# Side-chain variants of a minibinder against an Endozoicomonas anti-sigma factor antagonist

How can a small protein hold on to a surface that mixes alanines and leucines with aromatic rings and charged groups? The largely helical site on this Endozoicomonas anti-sigma factor antagonist posed that problem. Nonpolar patches need close cover to exclude water, while neighboring charges need either solvent or a polar partner.

Target sequence: MALSINLEDHYNYTLVEIEGKVDAMSAKMLDRALESATFDGNRHLVLDCSHLSSISSEGLRVLMNARTQLARFHSLTLCNVSSAVASLFKLCGITRYIPLVKGVDEAEALLYAHDAALGKI

Starting binder, a helical design of 69 residues: DEQAIAEFEEWLSLLQSLRKRTRRKLKAVLDGDPGSADGKKRIKFYRKVIRGLNVLIEFTQNYLASFNN

Modelled complex:
Amino acid sequence: MALSINLEDHYNYTLVEIEGKVDAMSAKMLDRALESATFDGNRHLVLDCSHLSSISSEGLRVLMNARTQLARFHSLTLCNVSSAVASLFKLCGITRYIPLVKGVDEAEALLYAHDAALGKI
Amino acid sequence: DEQAIAEFEEWLSLLQSLRKRTRRKLKAVLDGDPGSADGKKRIKFYRKVIRGLNVLIEFTQNYLASFNN
Repeated sequence: MALSINLEDHYNYTLVEIEGKVDAMSAKMLDRALESATFDGNRHLVLDCSHLSSISSEGLRVLMNARTQLARFHSLTLCNVSSAVASLFKLCGITRYIPLVKGVDEAEALLYAHDAALGKI
Repeated sequence: DEQAIAEFEEWLSLLQSLRKRTRRKLKAVLDGDPGSADGKKRIKFYRKVIRGLNVLIEFTQNYLASFNN
């Protein structure tokens, strides 16, 4: 039930593994984790939501703030999102701004394409 | 706003052009020596880039389409 967040550094992205519920109180934990993952300003973010059971409006705002901070320079991608959480994201308009993909491999493909389009590779 | 739409349209055009070029590079490797170590690495890379471009293009198209609804 309690929120657990793990950060795993990869060459050009941080994998953020989210387990449990992001409620009004625990949204601060998510916010701090995403700020930590973007500290150098130099990495894509991939959020693995395979164990994310629910997210509050405060949590959605944290995701949107992270999307804004990355701007056009880096991608923010959600993967392994359950159908229930994906429906919530779609209803709330999150999917307009943040791509949902099937898994980490697809998220890696996306961030590679992003870097290629910016001329970084 | 109108400037933001234009920027996303330019982004979409760039993504589509890159996908076309990457598909051409992939075809060239497949027509050449696809079984070599270098060929296998290039095929894997180009296919990964194309998969990512397909997602980005669709996402960008959907974003732009939302302003016409």

All structures and binding effects described here were computational predictions, with no experimental measurement behind them.

## Step 1: L56R

Against the running best, at this point the starting design, L56R was predicted to make a far poorer binder. Leu56, in binder helix 2, had rested against target Leu110, Ala113 and His114. With arginine there, no reliable bound arrangement emerged, probably because a long, charged side chain is costly to bury in such a nonpolar patch. Leu56 stayed.

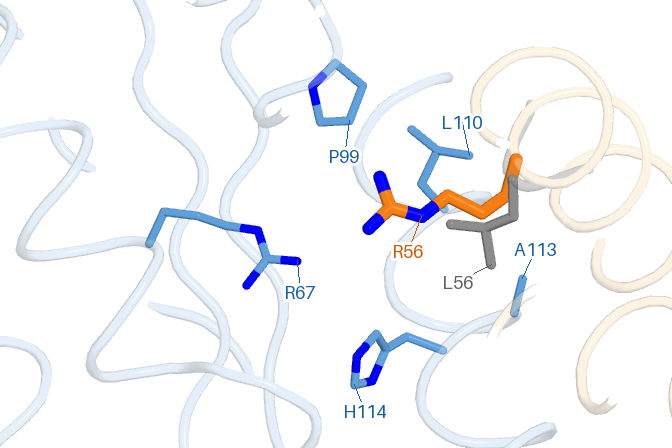
L56R near target Arg67, Pro99, Leu110, Ala113 and His114, with the old side chain in gray, the new one in orange and target residues in blue. In every panel, a dashed line is a polar contact in that particular model; the text counts only contacts that most of the models share.

## Step 2: V55A, L56I, Y63R and S66E

Together, V55A, L56I, Y63R and S66E in helix 2 strongly disfavored predicted binding. Binder Val55 and Leu56 had shared target Leu110, Tyr63 had lain against target Arg96 and Tyr97, and Ser66 had hydrogen-bonded to Arg96. The variant could not be placed with confidence and was dropped. Altered nonpolar packing or a positive charge beside Arg96 could have contributed, but the causes were inseparable.

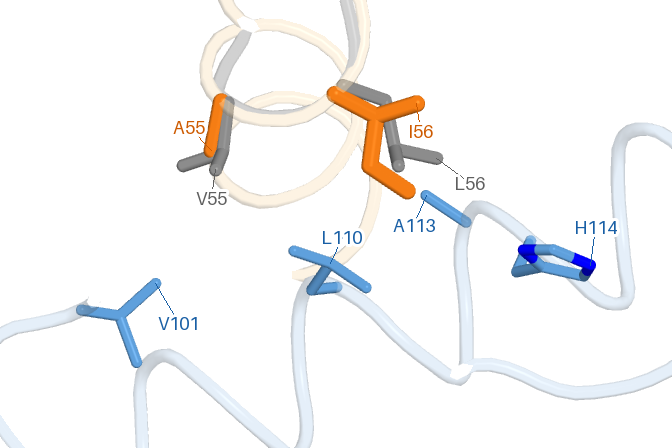
L56I and V55A, with the variant laid onto the earlier pose, beside target Val101, Leu110, Ala113 and His114.

## Step 3: K48M, F59N, S66V and F67W

Per the model, K48M, F59N, S66V and F67W probably impaired recognition severely. Along helix 2, Lys48 had formed a salt bridge with target Glu108, Phe59 had covered target Arg96 through Pro99, Ser66 had hydrogen-bonded to Arg96, and Phe67 had grazed it. The set removed a charge, a well-packed ring and a hydroxyl at once. It gave no dependable complex and was discarded.

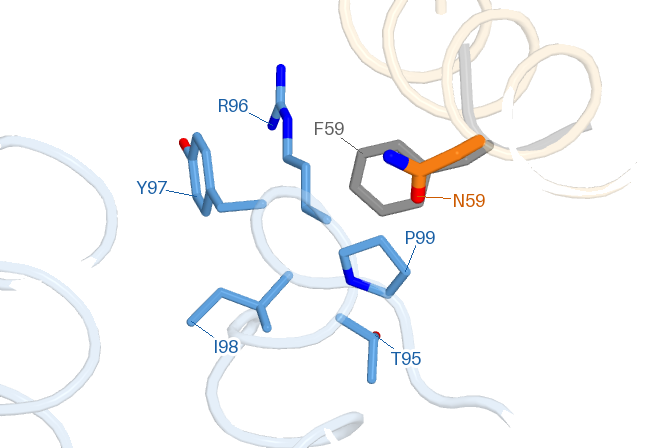
F59N, with the variant laid onto the earlier pose, beside target Thr95, Arg96, Tyr97, Ile98 and Pro99.

## Step 4: R51D

R51D was predicted to leave the binder much poorer than the running best. Arg51 in helix 2 had paired with target Asp105 and leaned on Ala109, whereas the variant had no well-defined position on the target. Aspartate presumably replaced an attraction with repulsion between two carboxylates and shortened the reach toward Ala109. Arg51 was retained.

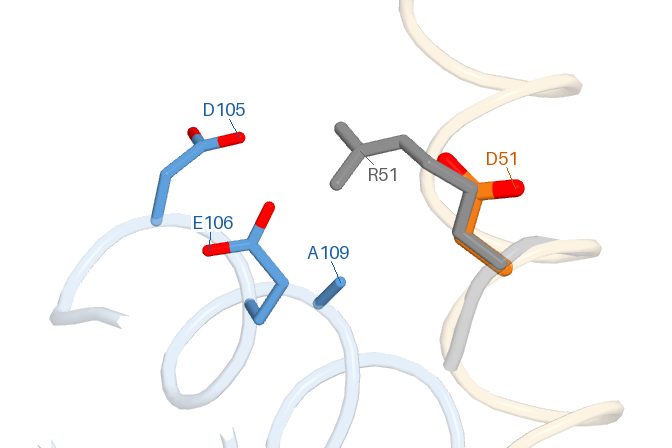
R51D, with the variant laid onto the earlier pose, beside target Asp105, Glu106 and Ala109.

## Step 5: L53K

L53K, within the binding region of helix 2, strongly disfavored modelled binding. Leu53 had touched target Ala113, whose methyl group offers nothing to compensate a lysine charge. The cost of partly burying that charge may explain why no convincing complex was found. The mutation was rejected.

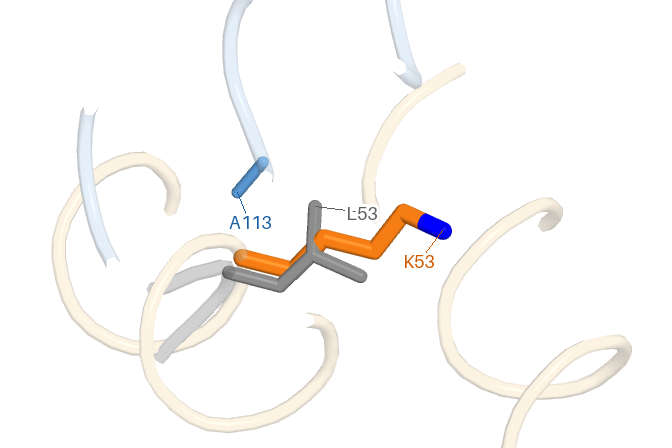
L53K, with the variant laid onto the earlier pose, beside target Ala113.

## Step 6: W11Y, K40E, R51D and G52V

In the model, W11Y, K40E, R51D and G52V probably impaired recognition, and the binder adopted a different pose. Trp11 in helix 1 had covered target His114, Ala117 and Leu118, but Tyr11 met Met64, Gly93 and Tyr97. In helix 2, Asp51 hydrogen-bonded to target Ser57, the bridge to Asp105 was gone, and position 40 remained unengaged.

Binder Gly52 had skimmed target Ala109, Leu110 and Ala113, whereas Val52 sat against Ser57, Leu60 and Cys92. Valine may have been too bulky for the original close approach, although its effect was not isolated. None of the mutations was kept.

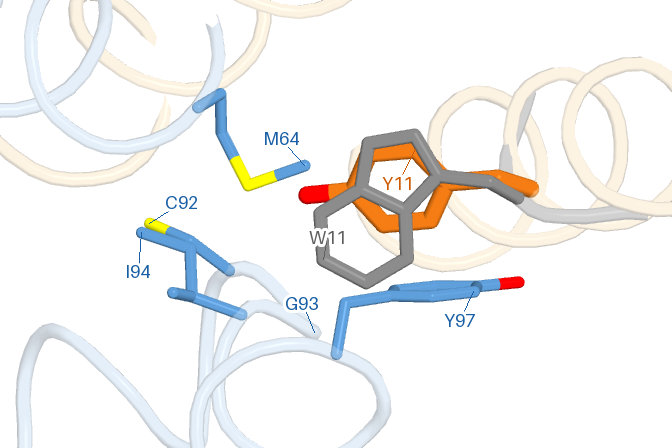
W11Y, with the old binder laid onto the new pose, beside target Met64, Cys92, Gly93, Ile94 and Tyr97.

## Step 7: Q16K

Against the running best, Q16K was predicted to leave binding essentially unchanged. Neither glutamine nor lysine at this helix 1 position held a lasting target contact, consistent with a site that tolerates either polar side chain. Binder Phe45 picked up target Ile121 without evident benefit, and Gln16 stayed.

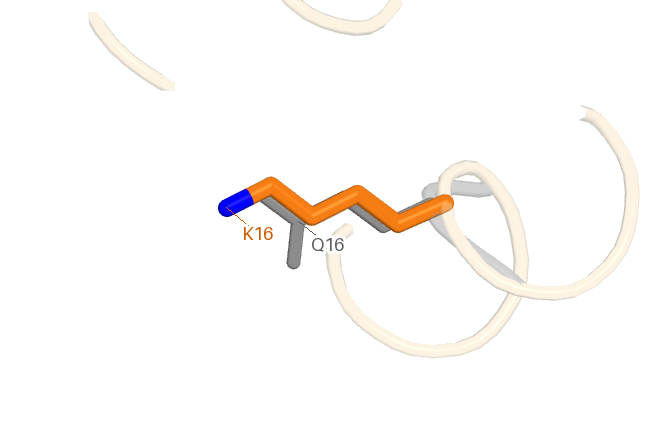
Q16K, with no target residue near enough to be drawn.

## Step 8: L15R, L53F, L56E and S66A

The combination of L15R, L53F, L56E and S66A heavily disfavored computed binding. Leu15 in helix 1 had brushed target Ala117. In helix 2, Leu53 and Leu56 had converged on target Ala113, and Ser66 had hydrogen-bonded to Arg96. No trustworthy pose remained, and the set was dropped. A charge at position 56 was a plausible cause, given L56R, but the other mutations could also have mattered.

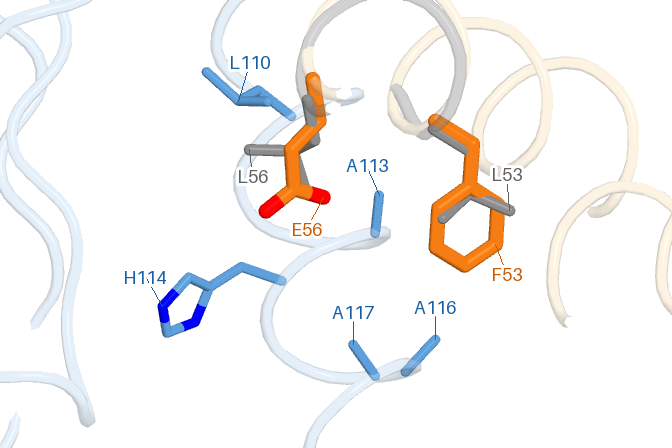
L56E and L53F beside target Leu110, Ala113, His114, Ala116 and Ala117.

## Step 9: L18M

Per the model, L18M probably enhanced recognition of the target. Met18 in helix 1 lay against target Ala116 and Ala117, just as leucine had, while binder Val55 lost its contact with target Leu110. Flexible, unbranched methionine may have settled more easily over the alanines, but the contacts alone did not explain the gain. This variant became the running best.

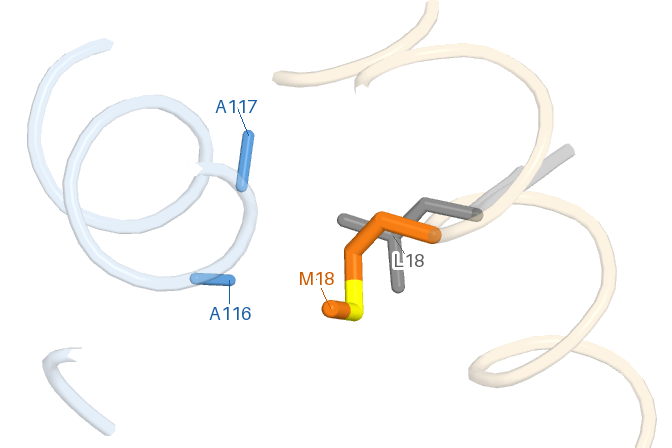
L18M beside target Ala116 and Ala117.

## Step 10: L53A

L53A was predicted to make a better binder than the running best. The shortened helix 2 side chain only grazed target Ala113, but helix 1 engaged further: Met18 reached Ala113, and Leu15 settled onto target Ala117. Trimming position 53 may have made room for these contacts in the Met18 background. L53A was carried forward with L18M.

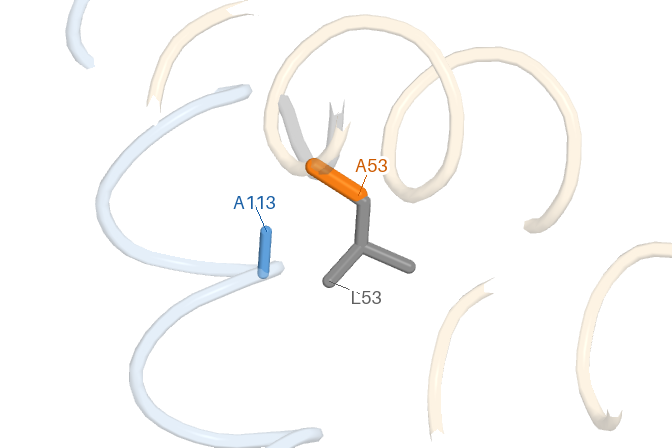
L53A beside target Ala113.

## Step 11: L15W, K48L, F59V and S66I

Within the binding region, L15W, K48L, F59V and S66I strongly disfavored predicted binding. Binder Trp15 added target His114 to its contact with Ala117. Leu48 still touched target Ala109 and Tyr112 but could not reproduce lysine's salt bridges to Asp105 and Glu108. Val59 let go of target Arg96 through Pro99, and Ile66 lost the hydrogen bond to Arg96.

Elsewhere, binder Trp11 left target Ala117 and Leu118, and Arg51 parted from Asp105. New contacts from binder Phe8, Phe45 and Tyr63 apparently did not compensate for the lost charge pairing and aromatic cover. The set was discarded.

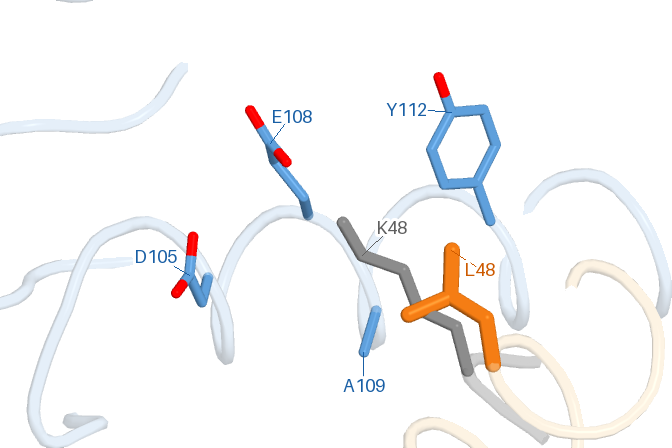
K48L beside target Asp105, Glu108, Ala109 and Tyr112.

## Step 12: F8A, M18A, G39A and A53L

According to the model, F8A, M18A, G39A and A53L probably enhanced recognition. Binder Ala18 kept target Ala116 and Ala117 but gave up Ala113, which the restored Leu53 covered. Binder Arg21 gained a hydrogen bond to the Ala116 backbone, Phe45 met target Tyr112, and Lys48 packed against target Asp105.

Together with step 10, this suggested that positions 18 and 53 share limited space. Position 8 in helix 1 and position 39 in helix 2 had no persistent target contact before or after, though replacing glycine with alanine often stabilizes a helix. No single mutation could be credited, and all four entered the running best.

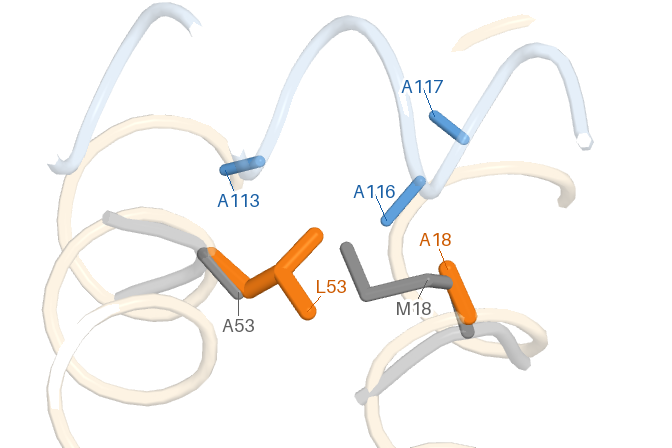
M18A and A53L beside target Ala113, Ala116 and Ala117.

## Step 13: K48R

Against the running best, K48R was expected to give an equivalent binder. Arginine preserved the helix 2 salt bridges to target Asp105 and Glu108 and the contact with Ala109. It added a hydrogen bond to the Asp105 backbone but lost some packing, including that against Tyr112. The shared positive charge seemed to matter more than the shape carrying it. Lys48 stayed.

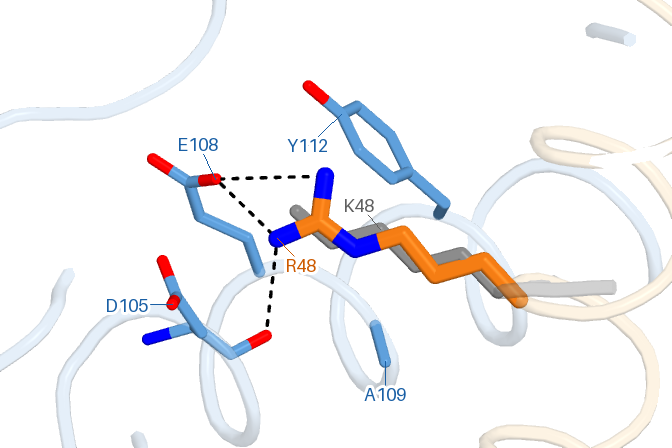
K48R beside target Asp105, Glu108, Ala109 and Tyr112.

## Step 14: L53H

L53H in helix 2 had a neutral influence on predicted binding. Histidine still rested on target Ala113 and also hydrogen-bonded to its backbone. Binder Val49 gained target Tyr112 and Ala113, while Lys48 lost Tyr112. Histidine is mostly uncharged at neutral pH, which may explain why it was tolerated where lysine, in an earlier background, was not. Leu53 was retained.

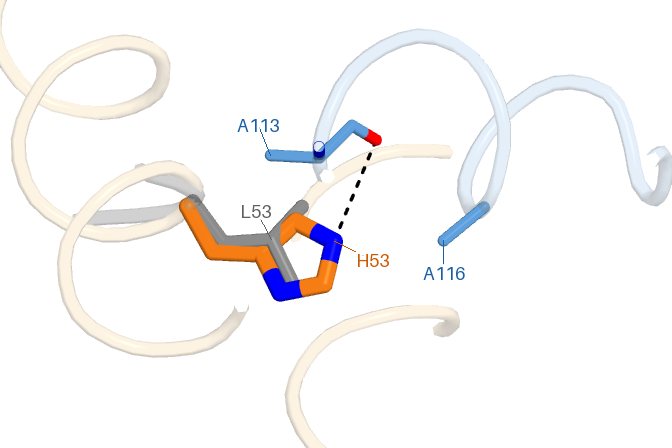
L53H beside target Ala113 and Ala116.

## Step 15: R23K

Per the model, R23K probably left recognition intact. The mutation conserved a positive charge at a helix 1 position where neither side chain consistently reached the target. A salt bridge appeared between binder Glu10 and target Arg72 without a net advantage, and the variant was not adopted.

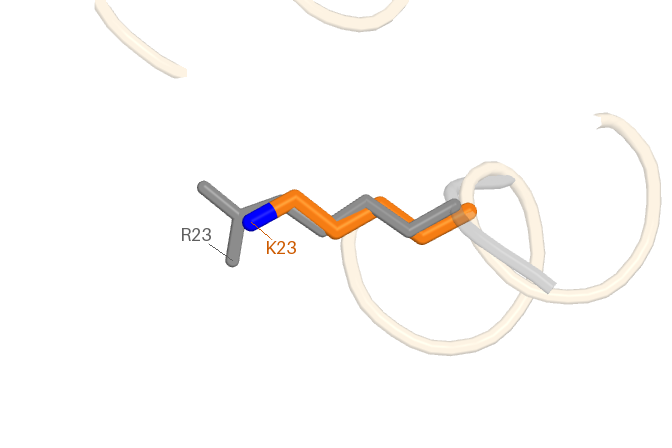
R23K, with no target residue near enough to be drawn.

## Step 16: F45Y

F45Y was predicted to leave the binder on a par with the running best. Phe45 in helix 2 had contacted target Tyr112 and Ile121, and tyrosine kept only Tyr112. Either ring apparently sufficed, and the Ile121 contact seemed to count for little, as in step 7. Phe45 stayed.

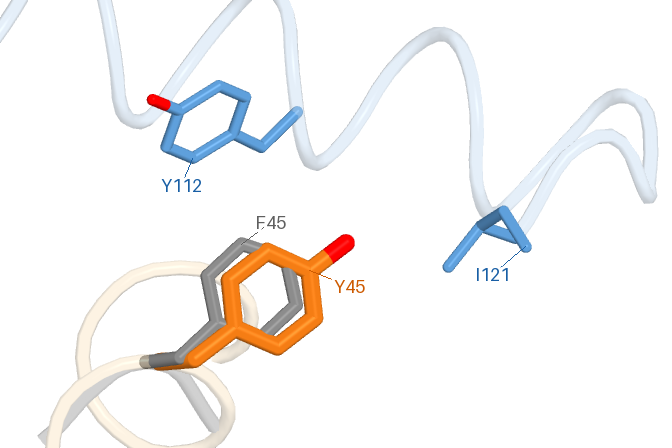
F45Y beside target Tyr112 and Ile121.

## Step 17: S66P

S66P, near the end of helix 2, had a neutral influence on modelled binding. Proline lost serine's hydrogen bond and only brushed target Arg96, but the backbone of binder Tyr63 gained a hydrogen bond to that residue. This exchange, and the nearness of the chain end, may have offset proline's usual disruption of helices. Ser66 was kept.

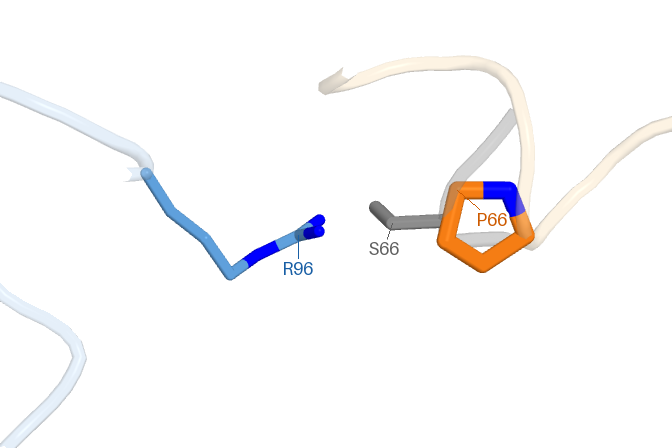
S66P beside target Arg96.

## Step 18: R21K

In the model, R21K probably preserved recognition of the target. Lysine in helix 1 did not maintain arginine's hydrogen bond to the backbone of target Ala116, while the backbone of binder Glu7 gained one to target Arg72. Either the Arg21 bond contributed little or its loss was offset. The running best was unchanged.

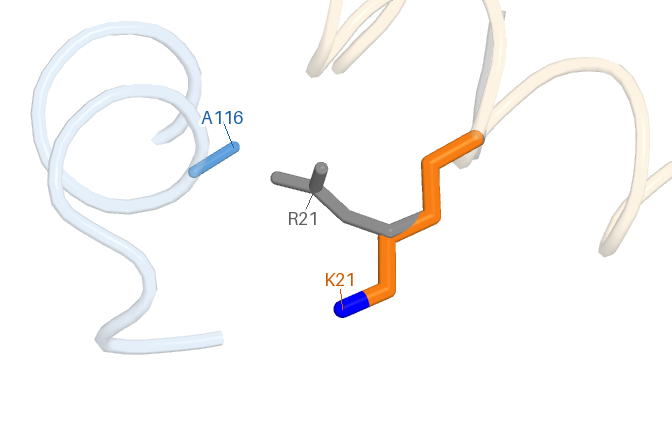
R21K beside target Ala116.

## Step 19: L14K

Against the running best, L14K was predicted to make no appreciable difference. Leucine and lysine at this helix 1 position both made only glancing contact with target Ala117. The new charge could presumably remain in water at the edge of the interface. The mutation was not carried forward.

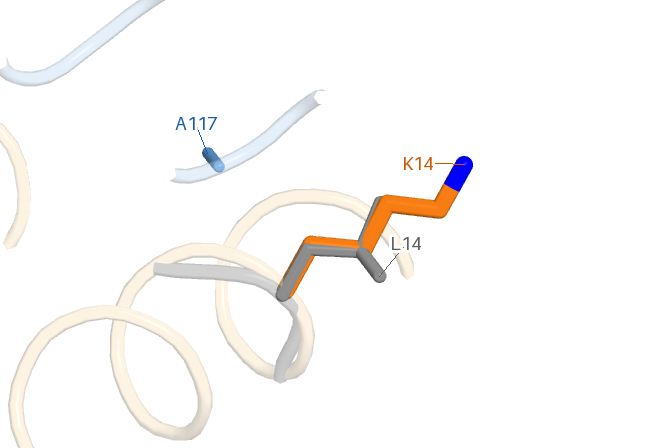
L14K beside target Ala117.

## The overall best design

The step 12 variant ranked best, far above the start in the predictions, and its interface was modelled with confidence. Its net differences from the start were F8A, L18A and G39A.

Final sequence: DEQAIAEAEEWLSLLQSARKRTRRKLKAVLDGDPGSADAKKRIKFYRKVIRGLNVLIEFTQNYLASFNN

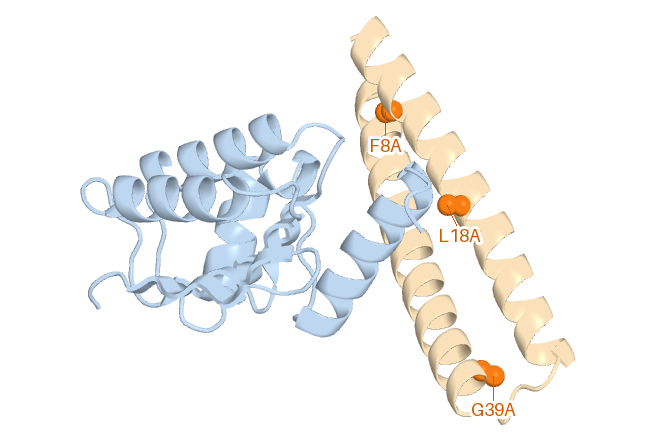
The whole final complex, with the target in pale blue, the binder in pale orange and side chains that differ from the start as orange spheres.

## What this target wants from a binder

The predictions favored an uncharged center on helix 2, with binder Leu53, Val55 and Leu56 covering target Leu110, Ala113 and His114. Beside it, they favored positive side chains facing target Asp105 and Glu108: lysine or arginine at position 48, and arginine at 51.

Aromatic rings flanked this center in the favored designs, with binder Trp11 over target His114, Ala117 and Leu118, and binder Phe59 and Tyr63 around target Arg96 and Tyr97. These rings were mutated only in combinations, so their individual importance remained an inference. Phenylalanine or tyrosine at position 45 suited target Tyr112. Near target Ala113, Ala116 and Ala117, the best-ranked designs paired alanine at either position 18 or 53 with a larger uncharged side chain at the other.

The predictions argued against a positive charge at binder position 53 or 56, an acid at 51, and the joint loss of the charge at 48 and the ring at 59. Peripheral positions 14, 16, 21, 23 and 66 tolerated the single mutations tried there but gained nothing from them.